User: My target is bacterial ribosome-binding factor A: MFRYKRSERVQELLLEELSKMVQHELKDPRIGFVTLTRIDLTDNLKHARVFVSIMGTDQVREESLKGLNSAKGFLRSQLGKRLYLKAIPELDFKLDASGDQVDRITQLLRQIHKDDDE

My starting binder is this nanobody: EVQLVESGGGLVQAGGSLRLFCAASGFPVSFATFAWLRQAPGKRREWVAMILVSGSINYADSVKDRFTISRDNAKNTVSLQMNSLKPEDTAIYFCAARIVIPTDDVPATEHWGQGTQVTVSS

This is the structural model for those sequences.
């Protein structure tokens, strides 16, 4: 039995809210097409590693990471307004080479195909 | 409102050429980074070409020297010229835009087209 079921829900909520903000609210031109794949929250809840998949060459990915990390203060401030947490963790964006990006793109494509059904 | 509409897909013989178009409405194409992606049946989605808001162009290795992305500000379109097509290029092709130069009426946002089918027969 996992002792931290609430922490897993917090990670899912953080992932959902950060994904929306990165996709729709960041204005830095260095940030390309980014999919958040997972968040690893430390046991003391002070630090979150935010794993991302980024389209493009290595240079495009590096520039996108610079833009994401420059936005950490804005993102933490917005999380504080949107989530009920005692403290908002520090964010550290890292590249993820896993296959989870397929699920994010699939969800976007389902939204596109929804227009055909109506 | 912001919309992206792809066109130009179809059936083509191997070795042939096809030109895809992504028509943007609601914002100038010069304000956004655009990408073309594709997904073949049973395979993961992959990016194929990207044109940054700066004008810098990037290609995936699999399509380099065969595909050309370009931006037409007058028609407000982004296109993908596909030459020397192979059966492995068969996929649904998607246009995506990230608007990075905001205006009063158009905040920075990410938008996707519906996709257009490209089928390359031998």
């Amino acid at each position: 039995m996992f002792r931290y079921k609430r922490s897993e829900r917090v990670q899912e909520l953080l992932l959902e809210e950060l994904s929306k903000m990165v996709q729709h609210e960041l204005k830095d031109p260095r940030i390309g097409f980014v999919t958040l794949t997972r968040i690893d929250l430390t046991d003391n809840l002070k630090h979150a590693r935010v794993f991302v998949s980024i389209m493009g060459t290595d240079q495009v990915r590096e520039e996108s990471l610079k833009g994401l990390n420059s936005a950490k203060g804005f993102l933490r401030s917005q999380l504080g307004k949107r989530l009920y947490l005692k403290a908002i963790p520090e964010l550290d964006f890292k590249l993820d080479a896993s296959g989870d990006q397929v699920d994010r793109i699939t969800q976007l494509l389902r939204q596109i195909h929804k227009d055909d059904d109506e | 409102e912001v919309q992206l509409v792809e066109s130009g897909g179809g059936l083509v013989q191997a070795g042939g050429s096809l030109r895809l178009f992504c028509a943007a409405s609601g914002f100038p194409v010069s304000f956004a980074t655009f990408a073309w992606l594709r997904q073949a049946p049973g395979k993961r989605r992959e990016w194929v070409a990207m044109i940054l808001v700066s004008g810098s162009i990037n290609y995936a290795d699999s399509v380099k020297d065969r595909f050309t992305i370009s931006r037409d500000n007058a028609k407000n379109t982004v296109s993908l010229q596909m030459n020397s097509l192979k059966p492995e290029d068969t996929a649904i092709y998607f246009c995506a835009a990230r608007i990075v130069i905001p205006t009063d009426d158009v905040p920075a946002t990410e938008h996707w087209g519906q996709g257009t089918q490209v089928t390359v027969s031998s």

Where do they meet?

Reply: Mainly at the target's stretch from Val22 to Phe33 and its loop from Met55 to Thr57. Binder Arg98 hydrogen-bonds to the backbone of the first stretch, while binder Leu37, Trp47 and Met50 gather around target Met55. Numbering is sequential along each chain, rather than by an antibody scheme. Every structure and binding verdict here comes from computation, not experiment.

User: Take the starting design as the reference. If it acquires Ala35→Val, which direction does binding move?

Reply: Probably nowhere; predicted binding stays flat. Ala35, in CDR1, rests against target Phe33. Valine keeps that contact and also reaches target Met55, but the extra hydrophobic bulk brings no clear benefit, so alanine stays.

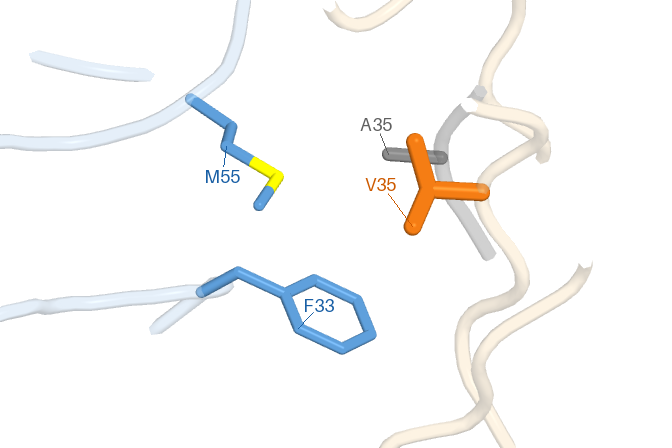
Ala35→Val beside target Phe33 and Met55, with the old side chain gray, the new one orange and target residues blue. Only one of the repeated predictions is pictured each time, with dashes for its possible hydrogen bonds; only those that persist from model to model count as bonds in the text.

User: Could you check whether Ala97→Asp gives the target a stronger partner than the reference?

Reply: No, an equivalent one is predicted. Either side chain at this CDR3 position only grazes target Phe33. Elsewhere, binder Asn58 gains a hydrogen bond to target Thr57, while binder Glu110 loses contact with target Phe33. The reference is unchanged.

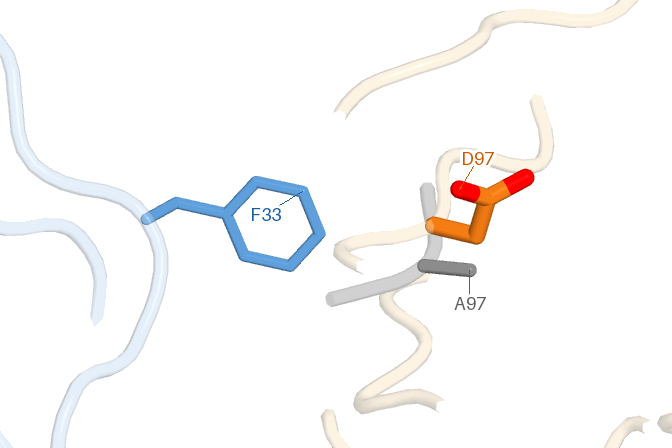
Ala97→Asp near target Phe33.

User: Does Leu52→Phe compromise recognition of the target?

Reply: No, predicted recognition improves. Leu52, in CDR2, has no consistent contact, whereas phenylalanine lies against target Gly32 and Val60. Binder Met50 also picks up target Gly56. The longer, flat ring probably suits the exposed backbone at a glycine and the nonpolar valine. This mutant becomes the reference.

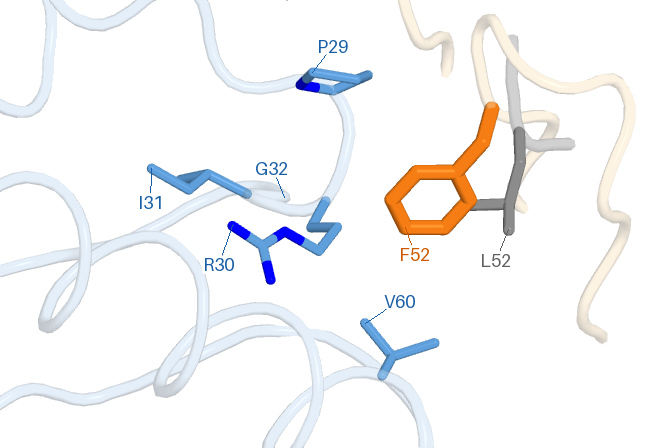
Leu52→Phe with target Pro29 through Gly32 and Val60.

User: How does Phe52→Tyr alter the interaction?

Reply: The predicted interaction is greatly diminished. Phenylalanine touches target Gly32 and Val60, but the mutant has no reliable binding geometry from which to read contacts. Tyrosine adds only a hydroxyl, so the spot may lack room or a hydrogen-bond partner for it. Phe52 stays.

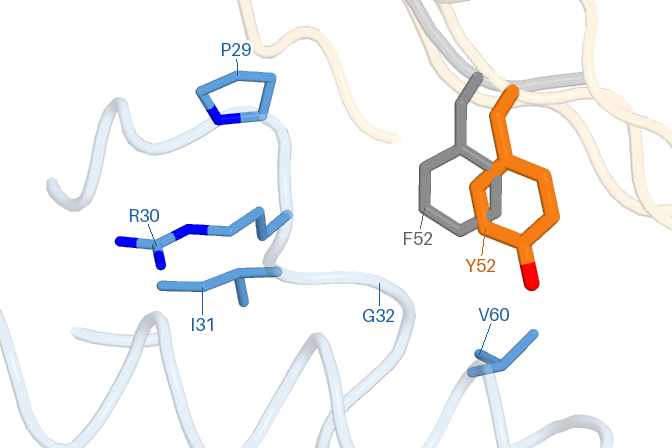
Phe52→Tyr with target Pro29 through Gly32 and Val60.

User: With Phe52→Tyr and Arg98→Leu together, would you call the result a stronger or weaker binder?

Reply: Far weaker, by prediction, and it cannot be placed on the target with confidence. In the reference, Arg98 in CDR3 hydrogen-bonds to the backbone of target Val22 and Leu26, which a leucine side chain cannot do. However, Tyr52 alone already causes a large drop, so leucine's share is unclear. Neither is kept.

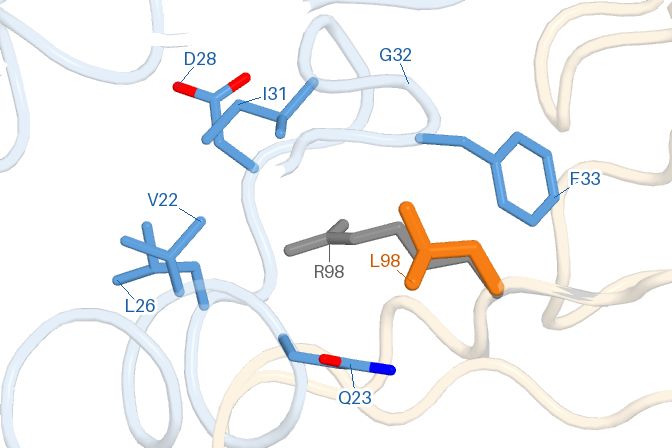
Arg98→Leu, overlaid on the reference pose, near target Val22, Leu26, Ile31 and Phe33.

User: Suppose the reference acquires Phe34→Ile and Arg98→Tyr. Which way does binding move?

Reply: Sharply downward, the prediction says, with no dependable arrangement of the complex. Binder Phe34, in CDR1, only brushes target Phe33 and may instead support the nanobody's fold. Tyrosine is unlikely to reproduce arginine's bonds to the target backbone. Either replacement could be responsible, and both are dropped.

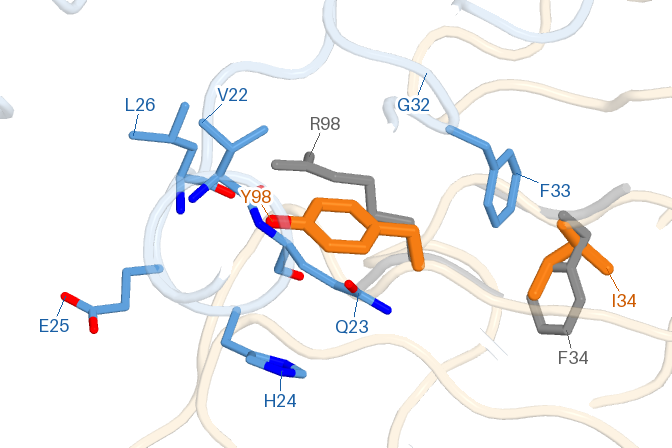
Arg98→Tyr and Phe34→Ile, overlaid on the reference pose, near target Val22 through Leu26, Gly32 and Phe33.

User: Do Thr33→Asn and Thr109→Gly give the target a stronger partner?

Reply: Yes, a stronger partner is predicted. In CDR1, Thr33 hardly reaches target Phe33, whereas asparagine hydrogen-bonds to the backbone of target Pro29 and Ile31. In CDR3, glycine gives up threonine's bond to the target Gln23 backbone and most of its contact with target His24, but binder Glu110 now bonds to that glutamine, backbone to backbone. Binder Arg98 gains packing against target Leu26, and binder Val100 leaves target Lys27.

An amide suits exposed backbone, and glycine may let CDR3 settle differently, but their contributions cannot be separated. Both enter the reference.

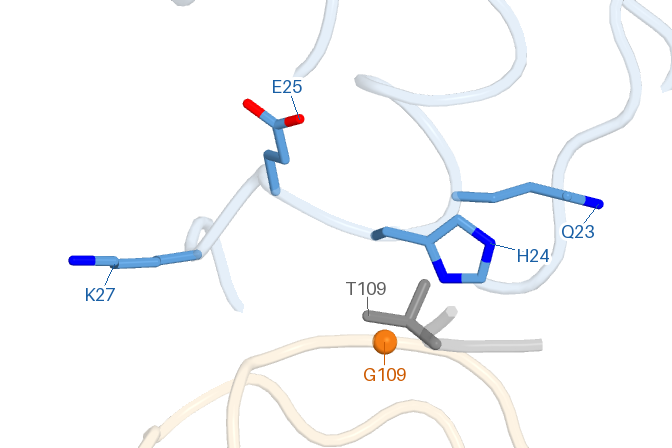
Thr109→Gly beside target Gln23, His24, Glu25 and Lys27.

User: On this new reference, does Ala35→Val compromise recognition?

Reply: No, modelled recognition is unaffected. Valine meets target Phe33 just as alanine does, while binder Ala96 loses its contact with that ring. A methyl group appears sufficient, and alanine remains.

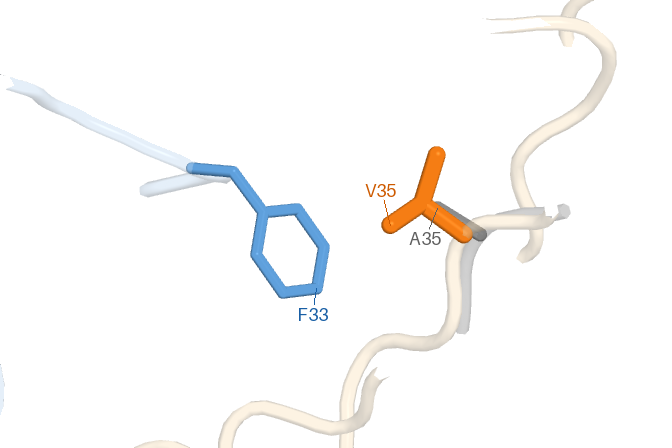
Ala35→Val beside target Phe33.

User: How do Asn33→His and Asn58→His alter the interaction?

Reply: They leave the computed interaction essentially unaltered. His33 preserves the bonds to the backbone of target Pro29 and Ile31, plausibly because it too can donate hydrogen bonds, and adds packing against target Pro29 and Phe33. In CDR2, His58 touches target Val60 as asparagine does. Binder Met50 gains target Phe33, but binder Arg98 and Val100 lose packing against target Leu26 and Pro29, respectively. The pair is not adopted.

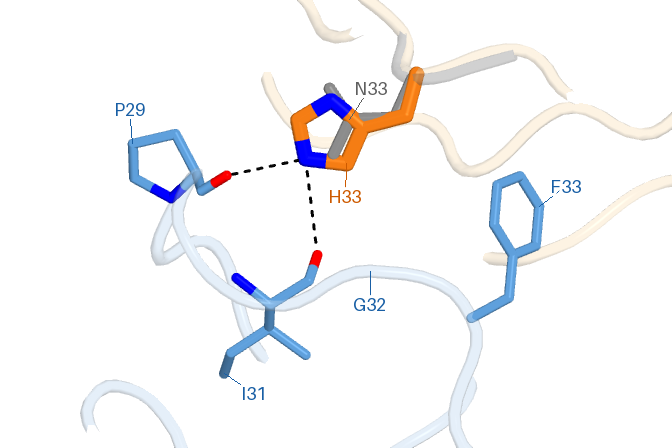
Asn33→His near target Pro29, Ile31, Gly32 and Phe33, with the reference overlaid on the mutant's pose.

User: If Asn58→His comes with Ile101→Gly, is the binder stronger or weaker?

Reply: Stronger, as modelled. His58 now spans target Gln59 as well as Val60. Position 101, in CDR3, has no lasting contact before or after, so any effect of glycine is probably through loop shape. Binder Met50 gains target Val60, binder Val100 takes over from Pro102 against target Lys27, and binder Arg98 loses packing against target Leu26. Neither replacement appears alone, so the credit belongs to the pair, which joins the reference.

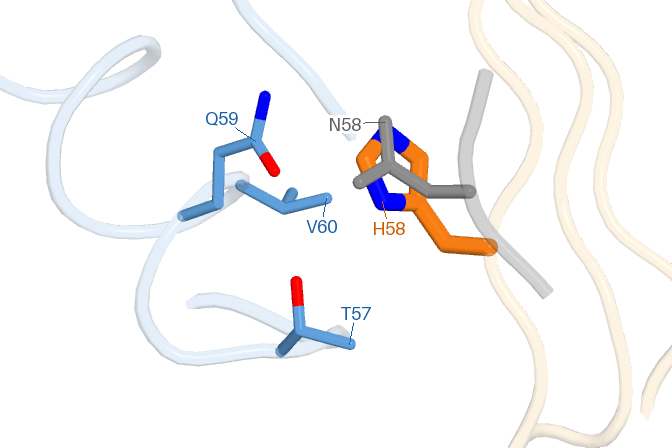
Asn58→His beside target Thr57, Gln59 and Val60.

User: If the reference acquires Phe52→Ser, where does binding go?

Reply: Downward, by prediction. The ring's contacts with target Gly32 and Val60 disappear, and binder Val53 leaves target Pro29. Binder Arg98 gains a bond to the target Ile31 backbone, apparently without making up the loss. Serine seems too small and polar to cover this patch, so Phe52 stays.

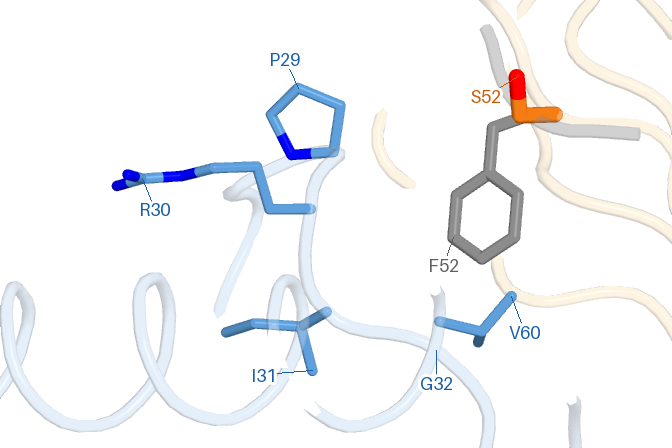
Phe52→Ser with target Pro29 through Gly32 and Val60.

User: Could you check whether Thr103→Arg makes a stronger partner?

Reply: No, an equivalent one is expected. Thr103, in CDR3, skims target Lys27. The arginine mutant forms a hydrogen bond to that lysine through its own backbone, which suggests the long, charged side chain adds little. Threonine is retained.

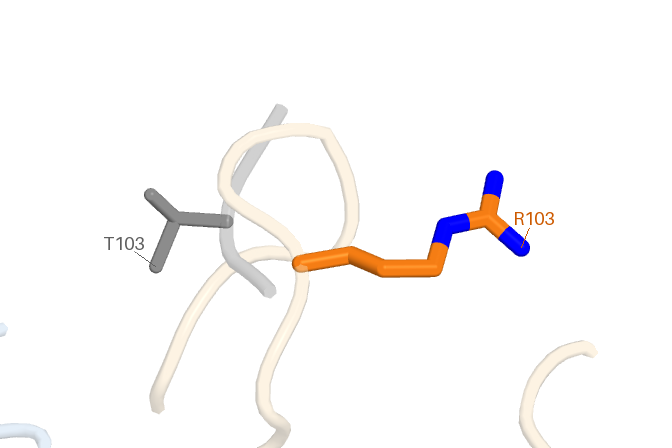
Thr103→Arg, with the reference overlaid on the mutant's pose and no target residue close enough to draw.

User: Does Arg98→Leu alone compromise recognition?

Reply: Yes, predicted recognition is compromised. Arginine bonds to the backbone of target Val22 and Leu26 and lies against target Ile31 and Phe33. Leucine touches target Gly32 and Phe33 but loses those bonds. Binder Met50 and Val53 also lose target Val60 and Pro29, respectively, although binder Arg44 gains a salt bridge to target Asp100. Hydrophobic contact apparently cannot replace arginine's reach and its ability to donate hydrogen bonds to backbone carbonyls. Arg98 stays.

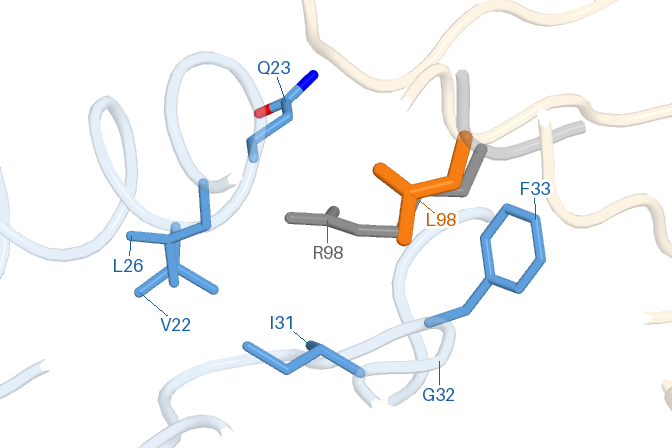
Arg98→Leu among target Val22, Gln23, Leu26 and Ile31 through Phe33.

User: How does Val53→Gln alter the interaction?

Reply: It leaves the predicted interaction about the same. Both side chains at this CDR2 position lean on target Pro29, so that contact seems to tolerate a longer, polar residue. The reference keeps valine.

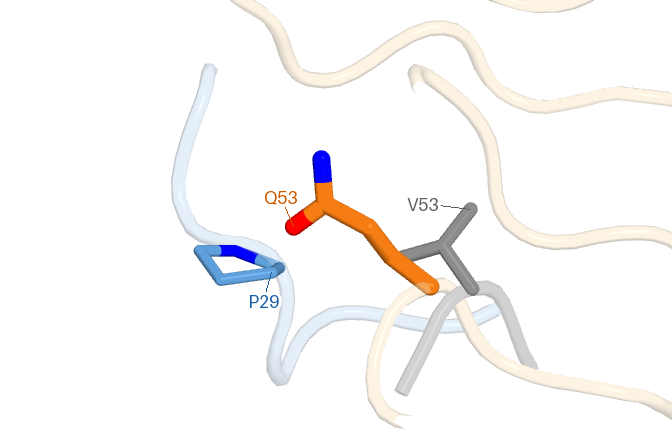
Val53→Gln beside target Pro29.

User: Would you call the Glu110→Tyr mutant stronger or weaker?

Reply: Neither; its computed binding is comparable. Tyrosine keeps this CDR3 position's contacts with target Gln23 and Phe33, reaches target Leu109 and bonds to the backbone of target Val34. Binder Arg44 also forms salt bridges with target Asp100 and Asp103. The contacts do not explain why these additions bring no gain. Glu110 remains.

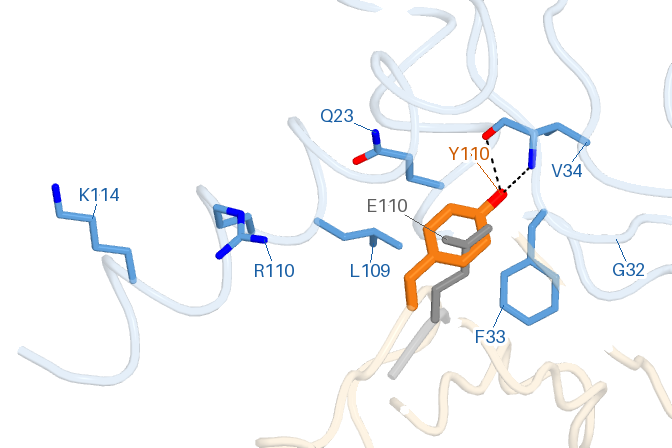
Glu110→Tyr near target Gln23, Phe33, Val34 and Leu109.

User: Suppose the reference acquires Phe52→Leu and Glu110→Val. Which direction does binding move?

Reply: Steeply downward in the prediction, and the binder shifts on the target. Leu52 loses target Gly32 and scarcely reaches Val60, while Val110 keeps target Phe33 but loses Gln23. Removing the ring probably contributes, given the earlier comparison with leucine, but valine's share is unknown. Neither is carried forward.

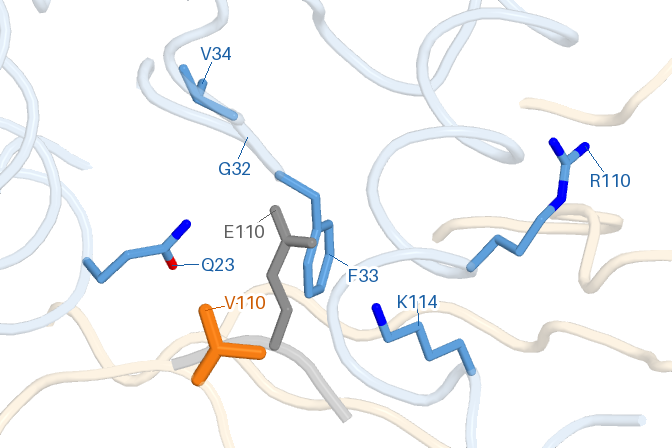
Glu110→Val near target Gln23, Gly32, Phe33 and Val34.

User: Which design ranks best overall?

Reply: The one carrying Thr33→Asn, Leu52→Phe, Asn58→His, Ile101→Gly and Thr109→Gly: EVQLVESGGGLVQAGGSLRLFCAASGFPVSFANFAWLRQAPGKRREWVAMIFVSGSIHYADSVKDRFTISRDNAKNTVSLQMNSLKPEDTAIYFCAARIVGPTDDVPAGEHWGQGTQVTVSS

It is predicted to bind far better than the starting design, with a confidently modelled interface.

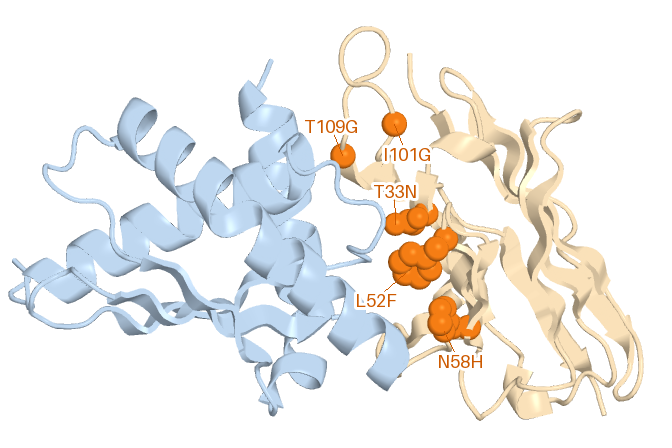
The whole final complex, with the target pale blue, the binder pale orange and side chains that differ from the start as orange spheres.

User: What does this target want from a binder?

Reply: The predictions favor hydrogen-bond donors facing the exposed backbone between target Val22 and Ile31, together with packing over target Gly32, Phe33, Met55 and Val60. The clearest preferences in the binder are phenylalanine at 52, a flat nonpolar ring, and arginine at 98, a long donor. Binder Asn33 with Gly109, and His58 with Gly101, are favored as pairs. Binder Leu37, Trp47 and Met50 cover target Met55, though no mutant tests them.

The predictions argue against leucine, serine or tyrosine at binder position 52, and against giving up Arg98. The larger side chains tried at binder positions 35, 53, 97, 103 and 110 leave expected binding about level, so an added contact alone is no reason to keep a replacement.